Designing a minibinder for a protein-glutamate methylesterase

The target is a protein-glutamate methylesterase from Campylobacterales, or possibly one domain of it.

Target sequence: MNQKLILIGTSTGGPGHLKKLLHDIILPQNTSIVIAQHMGKSYLPSFVSQFNEEINSQVVLLQKKEILKNKVYICEKNSVILPSKIITADICDQVTIFNPNVNILFSSATQICKYAQVLAILLTGIGDDGATAINELYKSGAQCIAESEETAIAFGMPKRAKELNPKLQSAPLNEIKIKLERFINE

Starting binder sequence: MRRRHRYRVRVDVEREGDIDIVDIVIRRDDGEIWFVSFQVRGQKNDEELIELIARIIRKSIEFIDDN

Structure prediction before any mutation:
């Protein structure tokens, strides 16, 4: 069965958007989600605990090298997808201003697009983190979508991604959910 | 007609060199909690940071009320 990986990058307003996006999603055994959310370190445990209670899938912190299972992984810090046929994530100790960094996570996954189906989603956020790397994934054959201004709390990261690649799909959050569901089920 | 809610908002700002780390917790009166977090560089004017925080809180509440 072909492996599927969903990568989500978000910042300002991201937790609420993630809840709406993932609320009723059930992950089959071949599908994993990895999320880089700009969040203060002190709030991560509360966020993970609340998220576990509110969505159907298991939510865990990504804290070490591990083979990804059908779970939702929240990056505790900078993380990478290893260039291997078995979808594996690891910690990255690179020092960055935004940690977990969306560009680092997304760029690291370009090599697995030849082994797995990848969907990259860039949601609400201030700044431009993720904009460069989602377009690297686009060029590598991943399905890519950015949140549109209609639903973004802060239309920075998705706006910059669209500026760098005018062909990048842009949509409100409810349409992104439809694309996510199709990706999981097809 | 949408039900109006009361919100409690807590904002924590930590300053490290050129970076402001802003964490916002929005609690709705039905027990729902939303975390809003971001980091900004180069904020040397506190008024601009305060206005940004206020705008983010307003947009977050509008999103929560609409969904």
């Amino acid at each position: 069965m072909n492996q599927k990986l969903i990568l989500i990058g978000t910042s300002t307003g991201g937790p609420g958007h993630l809840k709406k996006l993932l609320h009723d999603i059930i992950l089959p055994q071949n599908t994993s989600i990895v999320i880089a959310q700009h969040m203060g370190k002190s709030y991560l445990p509360s966020f993970v605990s609340q998220f576990n209670e509110e969505i159907n899938s298991q939510v865990v912190l990504l804290q070490k090298k591990e083979i990804l299972k059908n779970k939702v992984y929240i990056c505790e810090k900078n993380s990478v997808i290893l260039p291997s046929k078995i979808i594996t994530a690891d910690i990255c100790d690179q020092v960055t201003i935004f940690n977990p960094n969306v560009n680092i996570l997304f760029s690291s996954a370009t090599q697995i697009c030849k082994y797995a189906q990848v969907l990259a989603i860039l949601l609400t956020g201030i700044g431009d983190d993720g904009a460069t790397a989602i377009n690297e994934l686009y060029k590598s054959g991943a399905q890519c979508i950015a949140e549109s201004e209609e639903t973004a709390i802060a239309f920075g990261m998705p706006k910059r991604a669209k500026e760098l690649n005018p062909k990048l799909q842009s949509a409100p959050l409810n349409e992104i959910k439809i694309k996510l569901e199709r990706f999981i089920n097809e | 007609m949408r039900r109006r809610h009361r919100y409690r908002v807590r904002v924590d700002v930590e300053r490290e060199g050129d970076i402001d780390i802003v964490d916002i917790v929005i609690r709705r009166d039905d027990g729902e909690i939303w975390f809003v977090s971001f980091q900004v560089r180069g904020q040397k004017n506190d008024e601009e940071l305060i206005e940004l925080i206020a705008r983010i809180i307003r947009k977050s509440i509008e999103f929560i009320d609409d969904n």

The target's site combines helical stretches around P15–K20 and Y43–Q50 with loops carrying T12, M39, F98, I126 and I153. The 67-residue binder faces it with three strands and a helix. All structures and outcomes here come from computation, and none is a laboratory measurement. Each trial changes the binder and is compared with the baseline, the best design so far.

What do I19E, D23E, E32K and S60Y do to the starting design?

Prediction: Together they weaken binding, and the variant has no reliable placement. Binder I19 rests on target I97, and binder E32 forms a salt bridge with target K19. Adding charge to the first contact and reversing it at the second may both hurt.

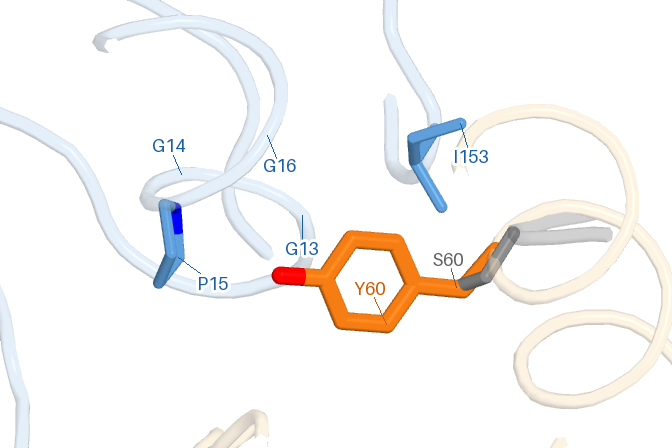
S60Y near target G13, P15 and I153, with the old side chain gray, the new one orange and target residues blue. Throughout, dashed lines are the polar contacts of just the one model drawn; the discussion ignores those that don't recur across predictions.

How does the pair F38R and S60A fare?

Prediction: It comes out behind, with an uncertain pose. F38, on the binder's third strand, lies against target T12 and I126, a largely nonpolar patch that probably suits charged arginine poorly.

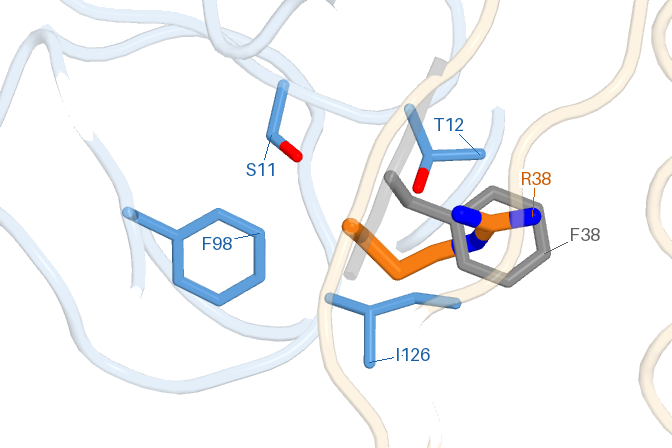
F38R beside target T12, F98 and I126.

What about F38M, K59L, S60R and F63Y?

Prediction: These changes impair binding. In the baseline, binder helix residues K59 and F63 both touch target I153, and F63 also meets H17, K20 and L173. The new contacts are unresolved, so no single change can be blamed.

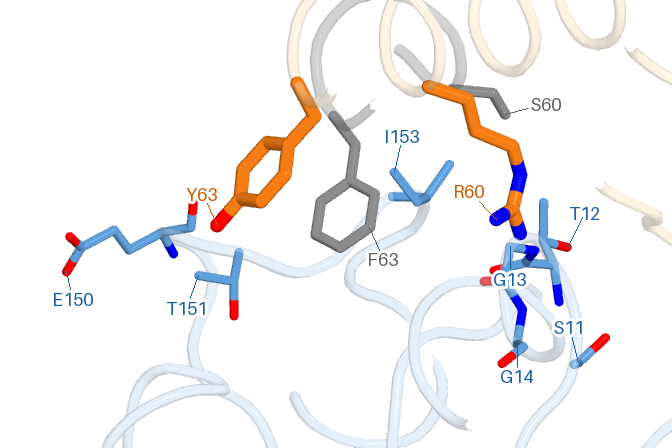
F63Y and S60R, laid onto the earlier pose, near target T12, G13 and I153.

What follows from R41L, L52F and F63R?

Prediction: The complex is destabilized, and its arrangement is unclear. Binder L52 sits against target I126, where a ring may crowd the fit. F63R also brings positive charge toward target K20.

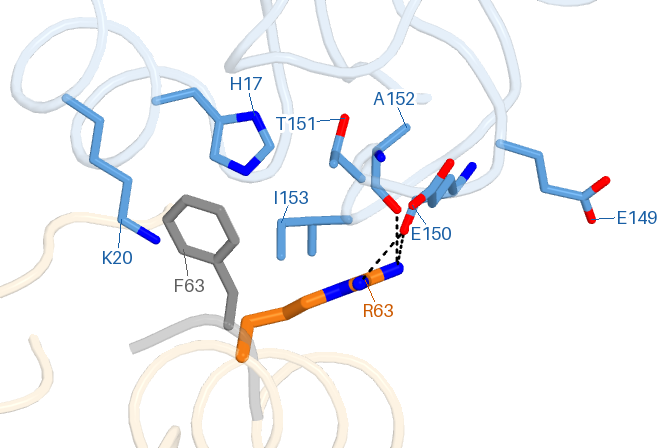
F63R near target H17, K20 and I153.

What happens with F35L and I56V?

Prediction: The pair is tolerated, doing about as well as the baseline, which stays. Binder F35 nestles among target P15, M39, Y43, S46 and F47, while binder I56 meets target T12. Both replacements stay hydrophobic, which may limit the cost, though the variant's pose is uncertain.

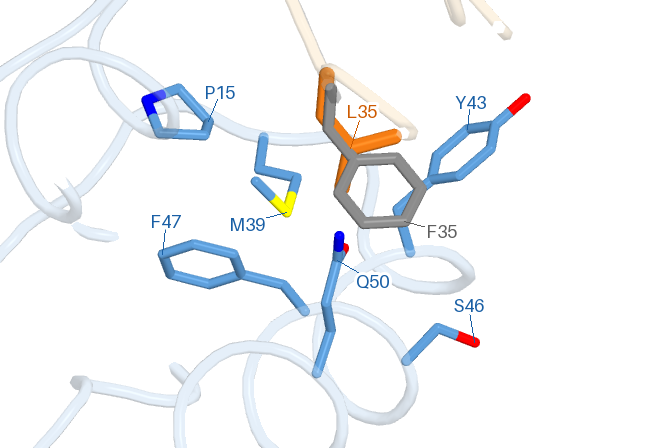
F35L among target P15, M39, Y43 and F47.

How do D23F, I24A and E32S compare?

Prediction: They improve binding and form the new baseline. On the binder's second strand, F23 gives up aspartate's hydrogen bond to the target G40 backbone and lies against M39 and Y43. Binder S32 loses the salt bridge but also an unfavorable approach to target E54, and position 24 has no lasting contact either way. Binder W34 now reaches target G16 and K19, and I19 reaches F98. The added packing may outweigh the lost polar contacts.

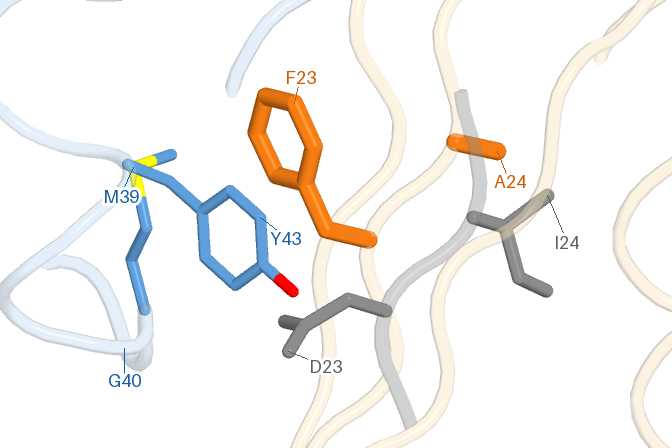
D23F and I24A near target M39, G40 and Y43.

Next, what is the effect of F35D and Q39E?

Prediction: They weaken binding sharply, leaving no dependable pose. Aspartate likely puts a charge where binder F35 covers target P15 and F47. Binder Q39 touches target H38 and F98 and hydrogen-bonds to the M39 backbone, and glutamate lacks its side-chain donor.

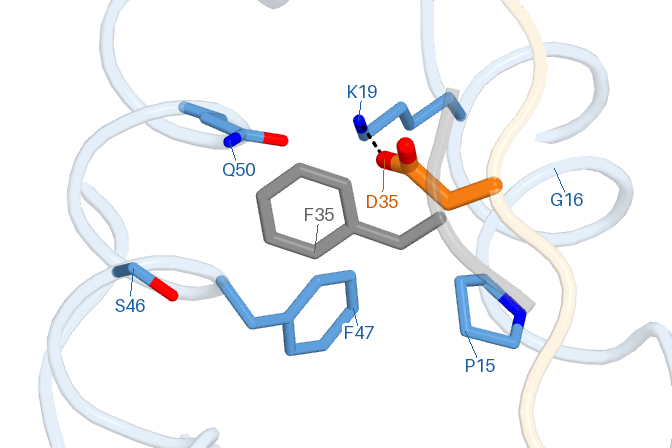
F35D beside target P15, F47 and Q50.

Where do R41I and F63E leave the design?

Prediction: It falls far behind and cannot be placed with confidence. Binder R41 leans on target I97, and F63 spans target G16, H17, K20, I153 and L173. Glutamate might pair with K20, but probably cannot replace the ring's broad contact.

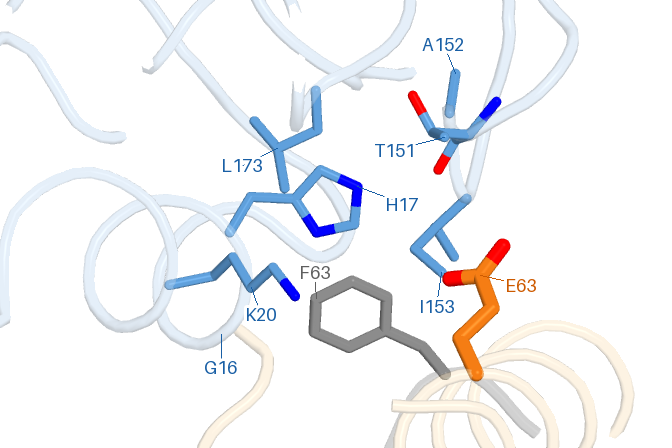
F63E, laid onto the earlier pose, near target H17, K20 and I153.

What comes of I33Q, F35Q and R41L?

Prediction: The combination is highly damaging, and the pose is unresolved. Binder I33 only grazes the target here, so losing F35's hydrophobic packing seems a likelier cause, though shortening R41 may contribute.

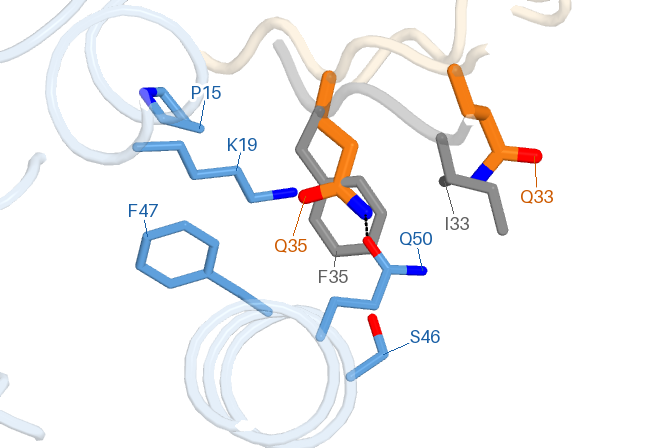
F35Q and I33Q near target P15, F47 and Q50.

What do M1L and S37A bring?

Prediction: They stabilize the complex and are carried forward. Position 1 makes no sustained target contact. Binder S37 hydrogen-bonds to the target H38 backbone, whereas A37 bonds through its own backbone to target Q37, and both touch M39. A small nonpolar side chain may sit better beside that methionine, although the two changes are not tested apart.

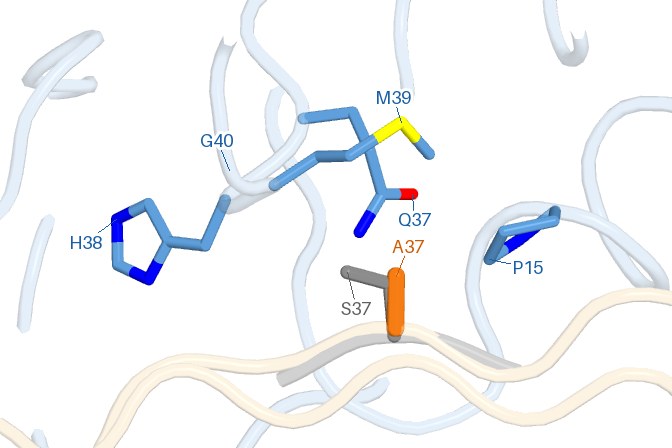
S37A beside target Q37, H38 and M39.

How does the design respond to I19V, I33T, Q39M and F63L?

Prediction: Binding is greatly impaired, with no clear pose. Methionine cannot make the side-chain hydrogen bonds available to binder Q39, which bonds to the target M39 and N99 backbones. Binder positions 19 and 63 also shrink, perhaps loosening their packing.

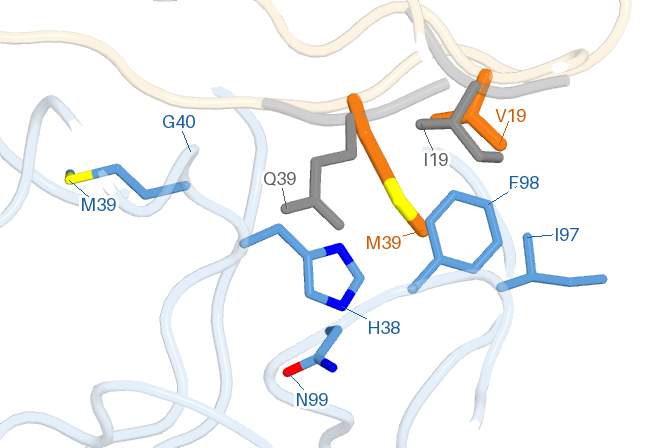
Q39M and I19V, laid onto the earlier pose, near target H38, I97, F98 and N99.

What if the changes are V36Y, F38I and F63W?

Prediction: They strongly destabilize the complex, leaving its geometry in doubt. Binder V36 just brushes target G13, and F63 lies against target G16. Bigger rings may not fit so close to the target's backbone, while F38I reshapes the contact with T12 and I126.

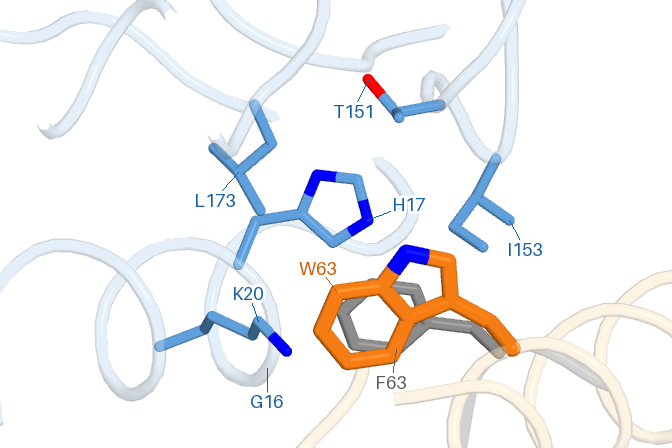
F63W near target G16, H17, K20 and I153.

And I33M, F38Y and F63R?

Prediction: This set comes out far behind, without a trustworthy pose. The binder again trades F63's ring for a positive charge near target K20, and Y38 adds a hydroxyl near target I126. Either could be costly.

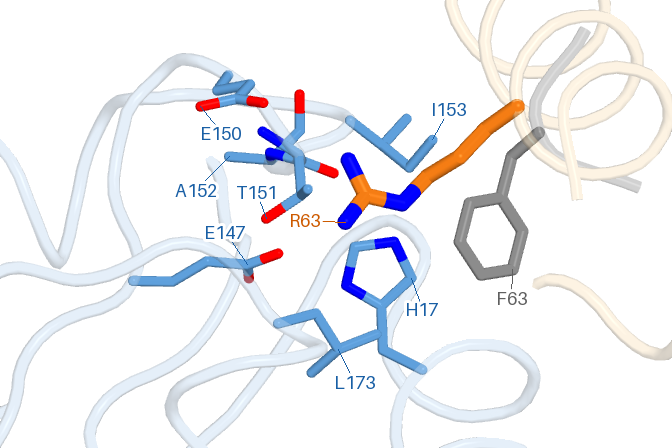
F63R, laid onto the earlier pose, near target H17, I153 and L173.

What results from D18E, F23D, W34F and S60E?

Prediction: They strengthen binding and become the baseline. Binder E18 newly reaches target I97, and E60 hydrogen-bonds to the target G13 backbone, where serine only skimmed I153. Restored D23 regains its bond to G40, and binder D12, V25 and F35 engage target Y43 again. These gains may offset the loss of W34's packing and of Q39's bond to M39. The reversal also suggests that F23 is not essential.

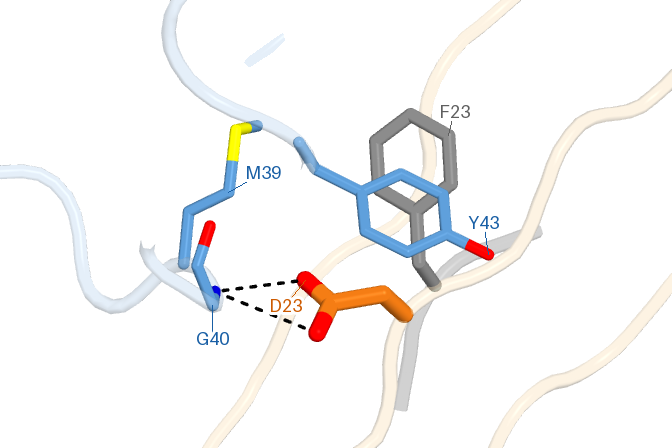
F23D beside target M39, G40 and Y43.

How do D23T, F35L, Q39M and E60D perform?

Prediction: They are severely damaging, and the placement is unreliable. Binder D23, Q39 and E60 all hydrogen-bond to target backbone, and their replacements may lack the reach or chemistry to do so. F35L is tolerated in an earlier pairing, which points tentatively toward these three.

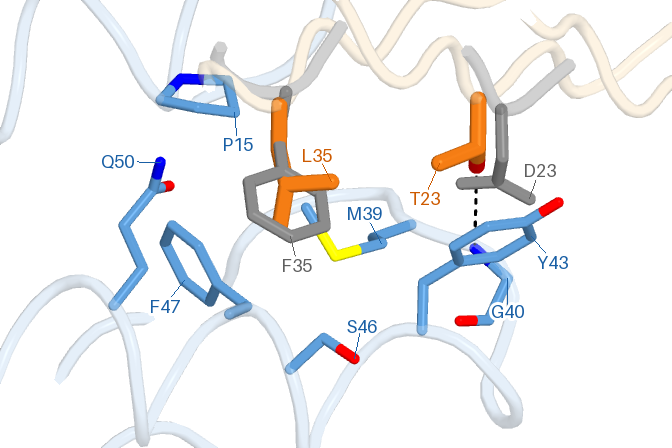
F35L and D23T near target P15, G40, Y43 and F47.

The best design overall carries M1L, D18E, I24A, E32S, W34F, S37A and S60E. It is predicted to bind far better than the start, with a confidently modelled interface.

Final binder sequence: LRRRHRYRVRVDVEREGEIDIVDAVIRRDDGSIFFVAFQVRGQKNDEELIELIARIIRKEIEFIDDN

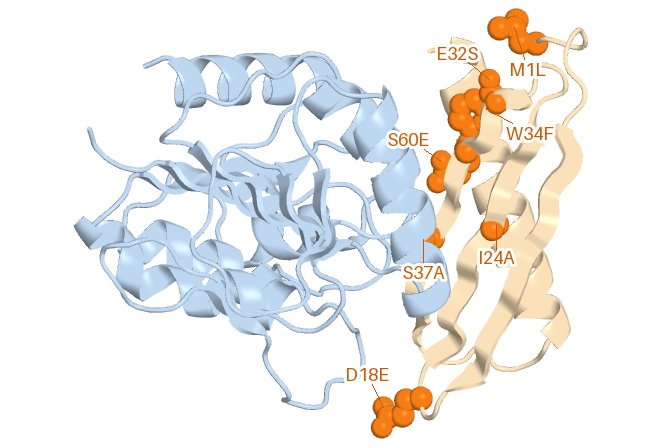
The final complex, with the target pale blue, the binder pale orange and side chains that differ from the start as orange spheres.

What does this target want from a binder?

Because changes come in groups, preferences at single positions are inferences. The predictions favor a hydrophobic core of binder F35 against target P15, Y43 and F47, F38 against T12, and F63 against G16, H17, K20 and I153. Nonpolar I19, V25, V40, L52 and I56 support it, with a small A37 beside target M39. Around this core, they favor polar side chains that reach the target's backbone: D23 to G40, Q39 to N99 and E60 to G13.

They disfavor charged or polar replacements for the three phenylalanines, and the loss of Q39. At 38 and 63, even variants with other aromatic or hydrophobic residues come out behind, so shape appears to matter as well as hydrophobicity.